The surface this nanobody covered is a mostly helical face of an acyl carrier protein from Streptomyces, where a patch of leucines lies among glutamates, with a histidine at one edge and lysines at another. The structures described here are models of the two proteins together, and every binding outcome is a prediction drawn from them, not a measurement.

The target sequence: MEELRLLPEHERRELVETLVVEEFRSALFMTPQDEFPLDTGFLDMGLTSLRLSEVKLSLEKKLECEISTAALFGHPTAGQLIDHLCA

The starting nanobody: QVQLQESGGGLVQPGGSLRLSCTASESVSIFGPAGWYRQISGKERELVARISSLGTRIDYSDSVKGRFTITRDNTKNTVYLQMNSLKRGDTAVYYCNAIVLYGSRLRNIWGQGTQVTVSS

In silico complex, binder last:
Amino acid sequence: MEELRLLPEHERRELVETLVVEEFRSALFMTPQDEFPLDTGFLDMGLTSLRLSEVKLSLEKKLECEISTAALFGHPTAGQLIDHLCA
Amino acid sequence: QVQLQESGGGLVQPGGSLRLSCTASESVSIFGPAGWYRQISGKERELVARISSLGTRIDYSDSVKGRFTITRDNTKNTVYLQMNSLKRGDTAVYYCNAIVLYGSRLRNIWGQGTQVTVSS
Repeated sequence: MEELRLLPEHERRELVETLVVEEFRSALFMTPQDEFPLDTGFLDMGLTSLRLSEVKLSLEKKLECEISTAALFGHPTAGQLIDHLCA
Repeated sequence: QVQLQESGGGLVQPGGSLRLSCTASESVSIFGPAGWYRQISGKERELVARISSLGTRIDYSDSVKGRFTITRDNTKNTVYLQMNSLKRGDTAVYYCNAIVLYGSRLRNIWGQGTQVTVSS
């Protein structure tokens, strides 16, 4: 997190977006060529609750922060999650 | 061990051009915000240009605006600096900096530096 806090806000947000999107691409078996929809619900994209929990743990490790279960399920799109993580 | 590899420095006449390249290791999962800094002899290191992870935001120092262009190719984990209309005052060691994801950790890494000399 120290690296993230040193960045200008726009760089930090874009890095968080990159991390979140790449984690969900991997979990959904998407290719780098696939456009990732920021406004589609994770479960509507076919992600199971178990797989979503695994993504949560991976993001917490990479971002060195806690993402509560309530925050994750209260922000069920990548765009909403990114907004929450950058607030 | 994650590294940045710089290339493209050298000797050039005033008004000339150089293109610097900086490539992150293949072991890097994400090549994040990156940029170029320079250290003119006897002065503190200063920002030259930075580019955000997706390339949507770019910052230049006033001294290089209109002459230098930063770009990135994330498929190659590489950032470039095109330096046009070079002046003697641009003589410096140029350092690449990037935030990368390596081994599930974010790392702030620096290259070894490449010398740019503008001289007639």

Residues are numbered sequentially along each chain, not by an antibody scheme. At the start, the binder's CDR1 lay against the target's L7, L15 and L19, CDR2 gathered around H10, E11 and E14, and CDR3 stretched from E3 across to K61, K62 and E64. Each variant was built on the best design so far, called the parent, and compared with it.

The first variant combined P33R in CDR1 with L54R in CDR2, and it was predicted to bind far more weakly. P33 had rested on the target's L7, E11 and L15, while L54 lay against E14 and E17. Arginine might seem suited to those glutamates, but the variant had no reliable modeled pose. One possibility is that a long, charged side chain did not fit the compact proline's place.

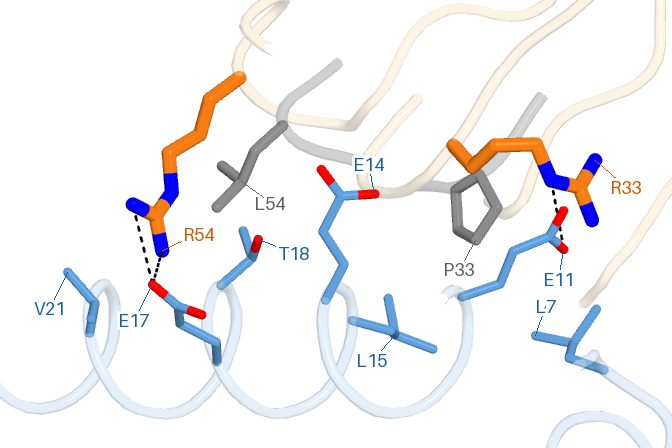
P33R and L54R near the target's L7, E11, E14, L15 and E17, with old side chains in gray, new ones in orange and target residues in blue. Only one of the repeated predictions is pictured each time, with dashes for its possible hydrogen bonds; the text counts only contacts that most of the models share.

S53L in CDR2 and S104D in CDR3 together raised the predicted affinity. Leucine kept the serine's backbone hydrogen bond to the target's E14 and reached L15 and T18. Aspartate stayed against the target's K61 and added a salt bridge to it. Extra nonpolar contact and a matched charge could both have helped, and this variant became the parent.

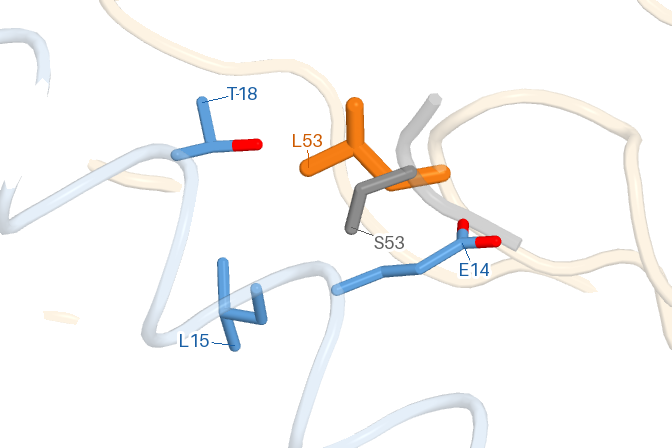
S53L beside the target's E14, L15 and T18.

Next came the reversion L53S, paired with I99L in CDR3. The variant underperformed in silico. Serine gave up the packing on the target's L15 and T18, and although L99 touched E3 and L15 as well as L7, the binder's L106 lost L19. The result is consistent with a useful leucine at 53, though it does not isolate it.

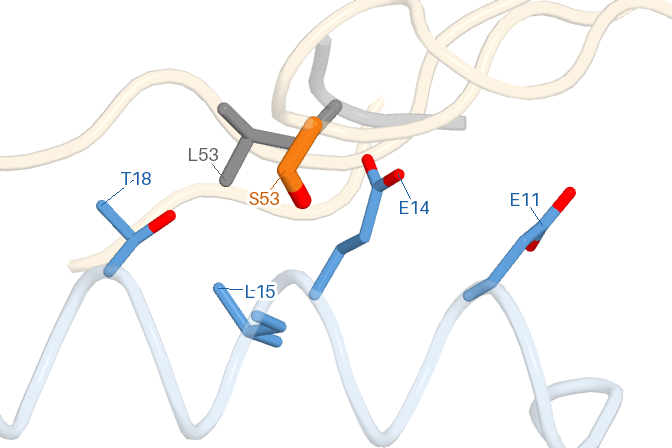
L53S with the target's E11, E14, L15 and T18.

With P33H and I99A, predicted affinity fell sharply. In the parent, P33 had touched the target's E11 and L15, and I99 had touched L7. The model could not place the variant with confidence, so any explanation is tentative: histidine may have crowded the proline's site, or alanine may have been too short to cover L7.

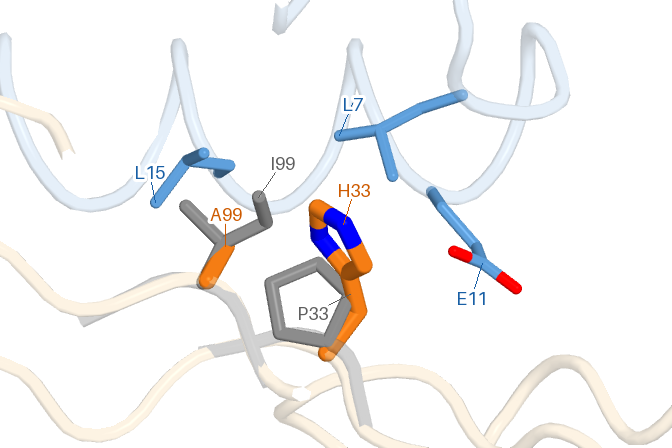
P33H and I99A near the target's L7, E11 and L15, with the variant laid onto the parent's pose.

A variant carrying R50K in CDR2 and D104A was expected to be a weaker binder. Both positions had formed salt bridges, R50 with the target's E11 and D104 with K61. Lysine kept the positive charge but found no stable partner, and alanine only grazed K61, K62 and E64. The lost charge pairs are the likely explanation.

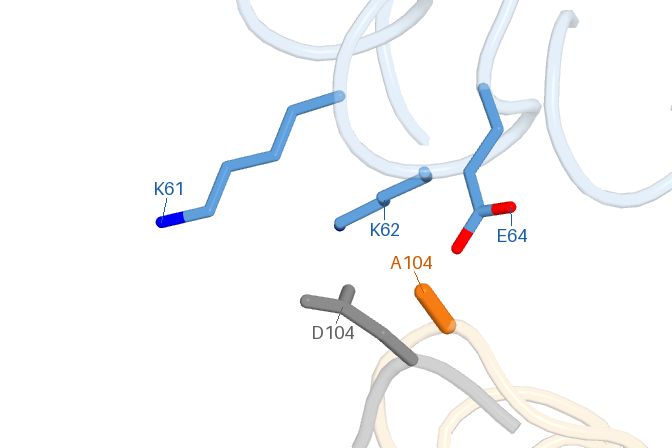
D104A near the target's K61, K62 and E64, with the old binder laid onto the new pose.

Two CDR3 substitutions, I99F and L101I, were predicted to strengthen binding. The phenylalanine ring lay against the target's E3 as well as L7, while isoleucine touched K62 just as leucine had. Nearby, the binder's L106 traded its packing on L15 and L19 for a backbone-to-backbone hydrogen bond with K62, and N108 gained a hydrogen bond to E3. The loop may have found a better seat as a whole. Both substitutions were carried forward.

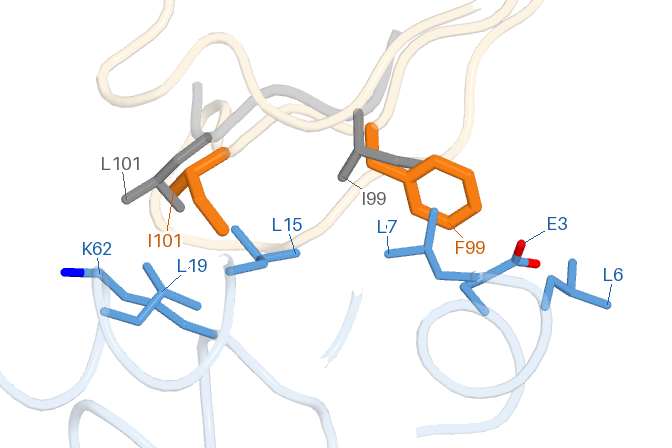
I99F and L101I among the target's E3, L7, L15, L19 and K62.

S29R in CDR1 was then combined with N108K in CDR3, and the pair outperformed the parent in silico. S29 had made no lasting contact, whereas arginine formed a salt bridge with the target's E22. Lysine replaced the asparagine's hydrogen bond to E3 with packing against that residue. Positive charge plausibly suited these acidic edges, but the hydrophobic contacts shifted too: the binder's F31 settled onto L15, T18 and L19, as I30 left L19 and both P33 and L53 left L15. In this new parent, F99 spanned the target's M1, E3, L4, L7 and L15.

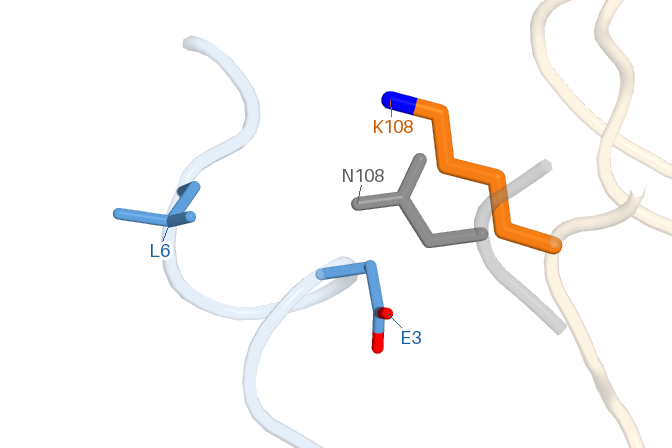
N108K next to the target's E3 and L6.

G32S in CDR1, together with the reversion D104S, was predicted to weaken binding greatly. G32 had only brushed the target's L15, and serine at 104 could not form a salt bridge with K61. No dependable pose emerged. Since the starting design had managed with S104, the loop may have needed glycine's small size or backbone freedom at 32, although that substitution was not tested alone.

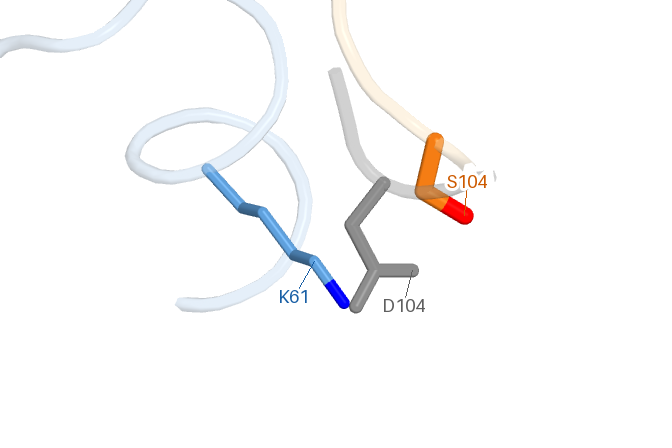
D104S beside the target's K61.

For F31W with R50H, predicted affinity was lower. Tryptophan covered the same target residues as phenylalanine (L15, T18, L19 and E22) and added a hydrogen bond to E22, but the binder's F99 lost touch with L15. Histidine offered E11 a hydrogen bond and packing in place of arginine's salt bridge. The new hydrogen bonds apparently did not make up for what was lost.

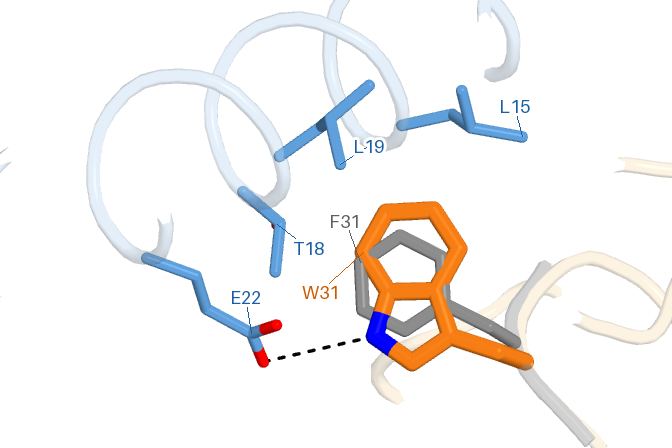
F31W against the target's L15, T18, L19 and E22.

Substituting F99V and I101L gave a variant expected to be a much weaker binder. Where the ring had spread across the target's N-terminal residues and L15, valine scarcely reached L4 and L15. Leucine at 101 kept the contact with K62 and had been present in earlier parents, so the shrunken side chain at 99 is the likelier cause.

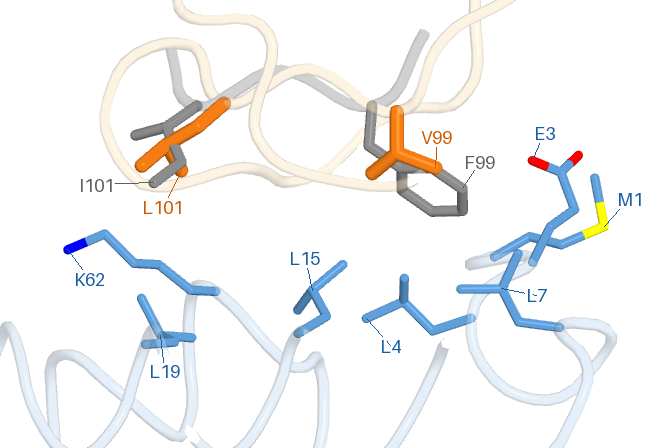
F99V and I101L with the target's M1, E3, L4, L7, L15 and K62.

F31L and F99W together underperformed by a wide margin in silico. Leucine held on to the target's T18 and L19 but no longer reached L15 or E22. Tryptophan retained most of the phenylalanine's contacts, missing M1, and the binder's L106 came away from M1 and K62. Both positions remained hydrophobic, which suggests that shape mattered as well.

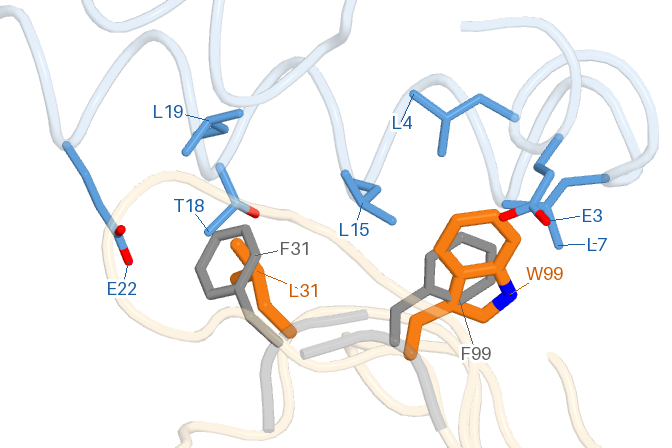
F31L and F99W among the target's E3, L4, L7, L15, T18, L19 and E22.

The next variant changed charge at two sites, with R50E and F99R, and was predicted to bind much more weakly. Glutamate at 50 put a negative charge beside the target's E11, turning a salt bridge into probable repulsion. Arginine at 99 did pair with E3 and touch L4, but it abandoned M1, L7 and L15, nonpolar residues that are poor company for a charged group.

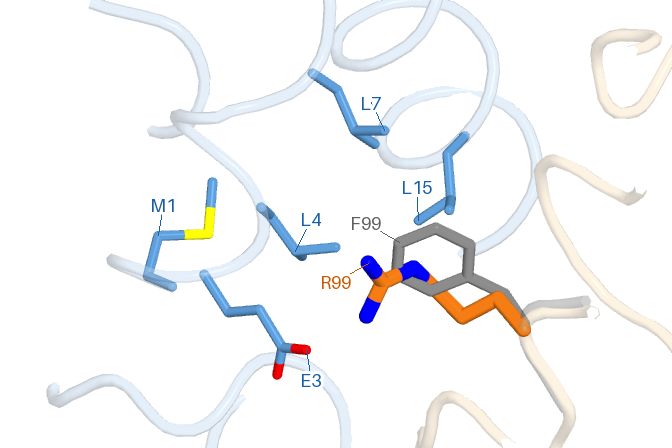
F99R near the target's M1, E3, L4, L7 and L15.

When L53R was paired with F99H, predicted affinity dropped steeply. Arginine kept the contact with the target's T18 and gained a salt bridge to E22, but lost the backbone hydrogen bond to E14. Histidine, a smaller and more polar ring than phenylalanine, touched only L7 and L15. Here too, a new salt bridge seemed unable to offset thinner coverage of the hydrophobic patch.

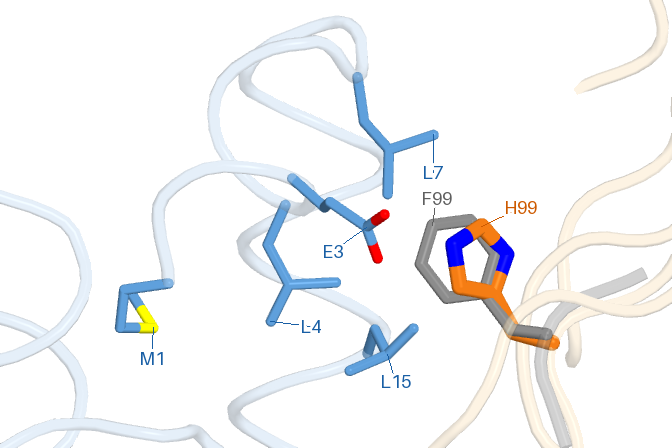
F99H with the target's M1, E3, L4, L7 and L15.

F31W returned alongside L106I in CDR3, a combination predicted to weaken binding substantially. Tryptophan kept the phenylalanine's packing partners, and F99 again lost the target's L15, hinting that the larger ring disturbed the packing there. L106 had touched the target's M1, L15 and K62, but isoleucine, which branches closer to the backbone, kept only K62.

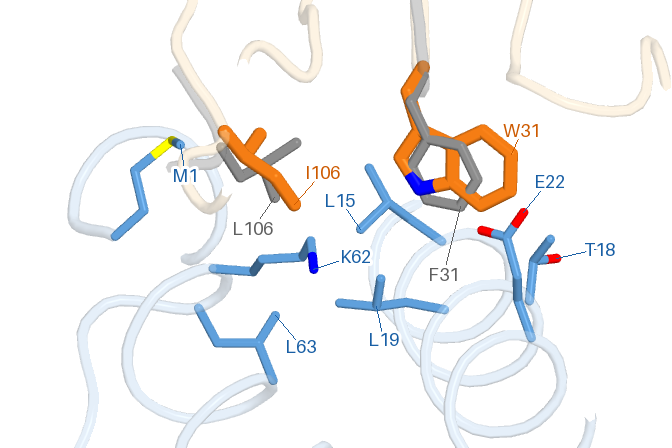
F31W and L106I among the target's M1, L15, T18, L19, E22 and K62.

Combining F31L with R57K in CDR2 left the predicted affinity far lower. As before, leucine fell short of the target's L15 and E22. R57 had both packed against H10 and hydrogen bonded to it, whereas lysine made only glancing contact with H10 and E11. Keeping the charge was not enough to keep that interaction, perhaps because lysine lacks arginine's flat guanidinium group.

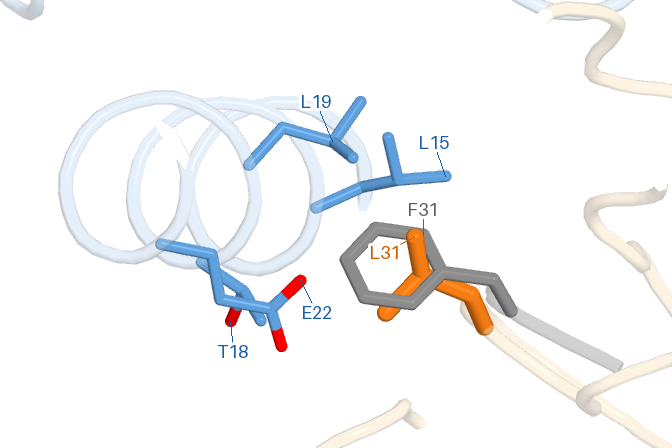
F31L beside the target's L15, T18, L19 and E22.

The variant with L53D and R105Q, the latter in CDR3, was expected to be a far weaker binder. Aspartate preserved the backbone hydrogen bond to the target's E14 but lost the packing on T18, and the binder's L106 lost L15. Position 105 had only marginal contact with the target's lysines before or after. Both substitutions made the binder more negative, which probably suited this glutamate-rich face poorly.

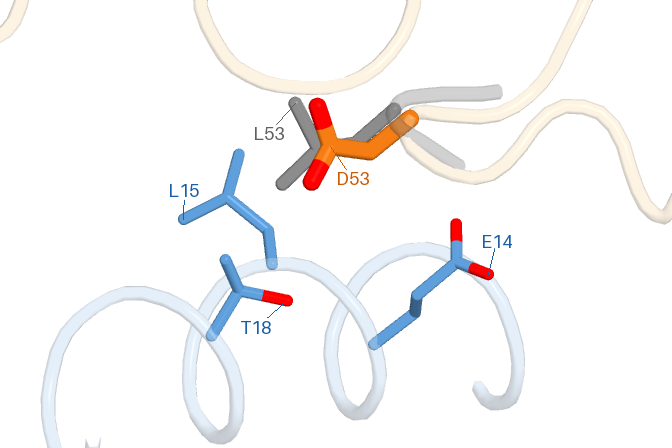
L53D near the target's E14, L15 and T18.

D59Q in CDR2 plus K108G underperformed the parent in silico. Glutamine removed a negative charge that had sat close to the target's E11, but made no steady contact of its own. Glycine exchanged the lysine's packing on E3 for a backbone hydrogen bond, and the binder's F99 slipped off M1 and L15. Any relief from repulsion was seemingly outweighed by those losses.

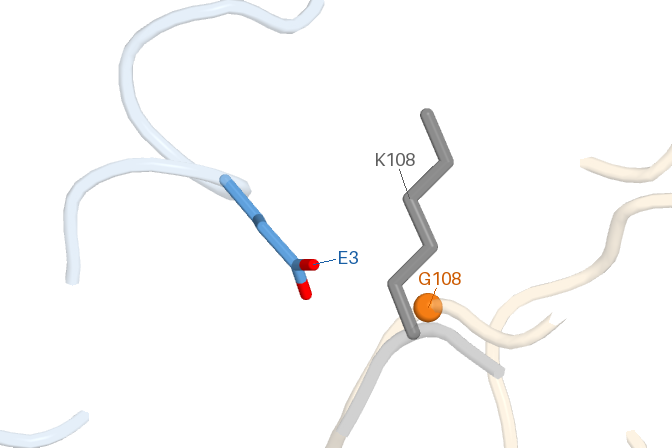
K108G beside the target's E3.

Two CDR2 substitutions, S52N and R57F, were predicted to weaken binding. Asparagine kept the serine's hydrogen bond to the target's E14 and added packing there, but the binder's L54 and T56 lost their own hydrogen bonds to E14. Phenylalanine, unable to reproduce arginine's hydrogen bond, hardly met H10. The polar network around this loop appears to have been sensitive to side-chain size and chemistry.

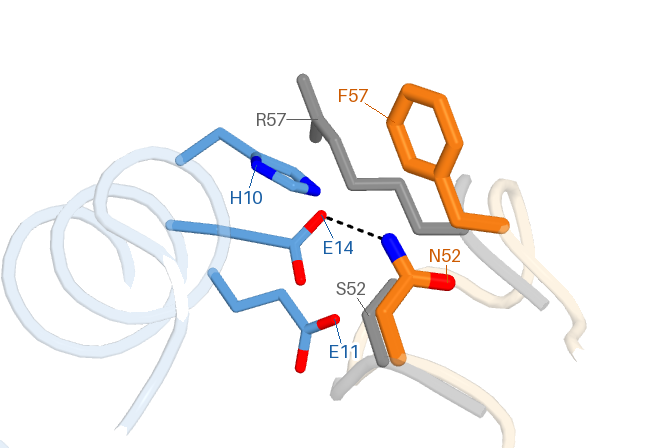
S52N and R57F with the target's H10, E11 and E14.

The best design overall was therefore the parent established by S29R and N108K, which also carried S53L, I99F, L101I and S104D. It had a confidently modeled interface and was predicted to bind far more tightly than the starting nanobody.

Its sequence: QVQLQESGGGLVQPGGSLRLSCTASESVRIFGPAGWYRQISGKERELVARISLLGTRIDYSDSVKGRFTITRDNTKNTVYLQMNSLKRGDTAVYYCNAFVIYGDRLRKIWGQGTQVTVSS

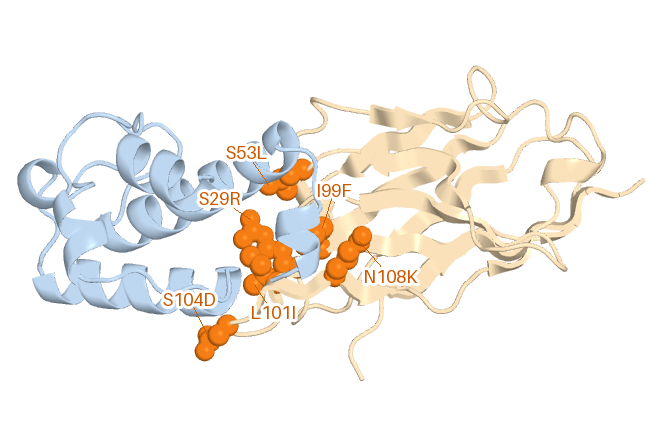
The whole final complex, with the target in pale blue, the binder in pale orange and side chains that differ from the start as orange spheres.

Because substitutions came in pairs, the preference at any single position remains an inference. At the center, the predictions favor well-fitted hydrophobic side chains: binder F99 over the target's M1, L4, L7 and L15, F31 over L15, T18 and L19, L106 between M1, L15 and K62, and L53 on T18. Around that core they favor complementary charges, with binder R29 at the target's E22, R50 at E11, K108 near E3 and D104 at K61. They also favor R57 against H10, and the hydrogen bonds that S52, T56 and the backbone of L53 and L54 make to E14.

The same predictions argue against resizing the phenylalanines, enlarging G32 or P33, putting acidic side chains at 50 or 53, and treating lysine as a stand-in for arginine at 50 or 57. In these models, new salt bridges accompanied higher predicted affinity when they were added at the rim and the leucine patch stayed covered.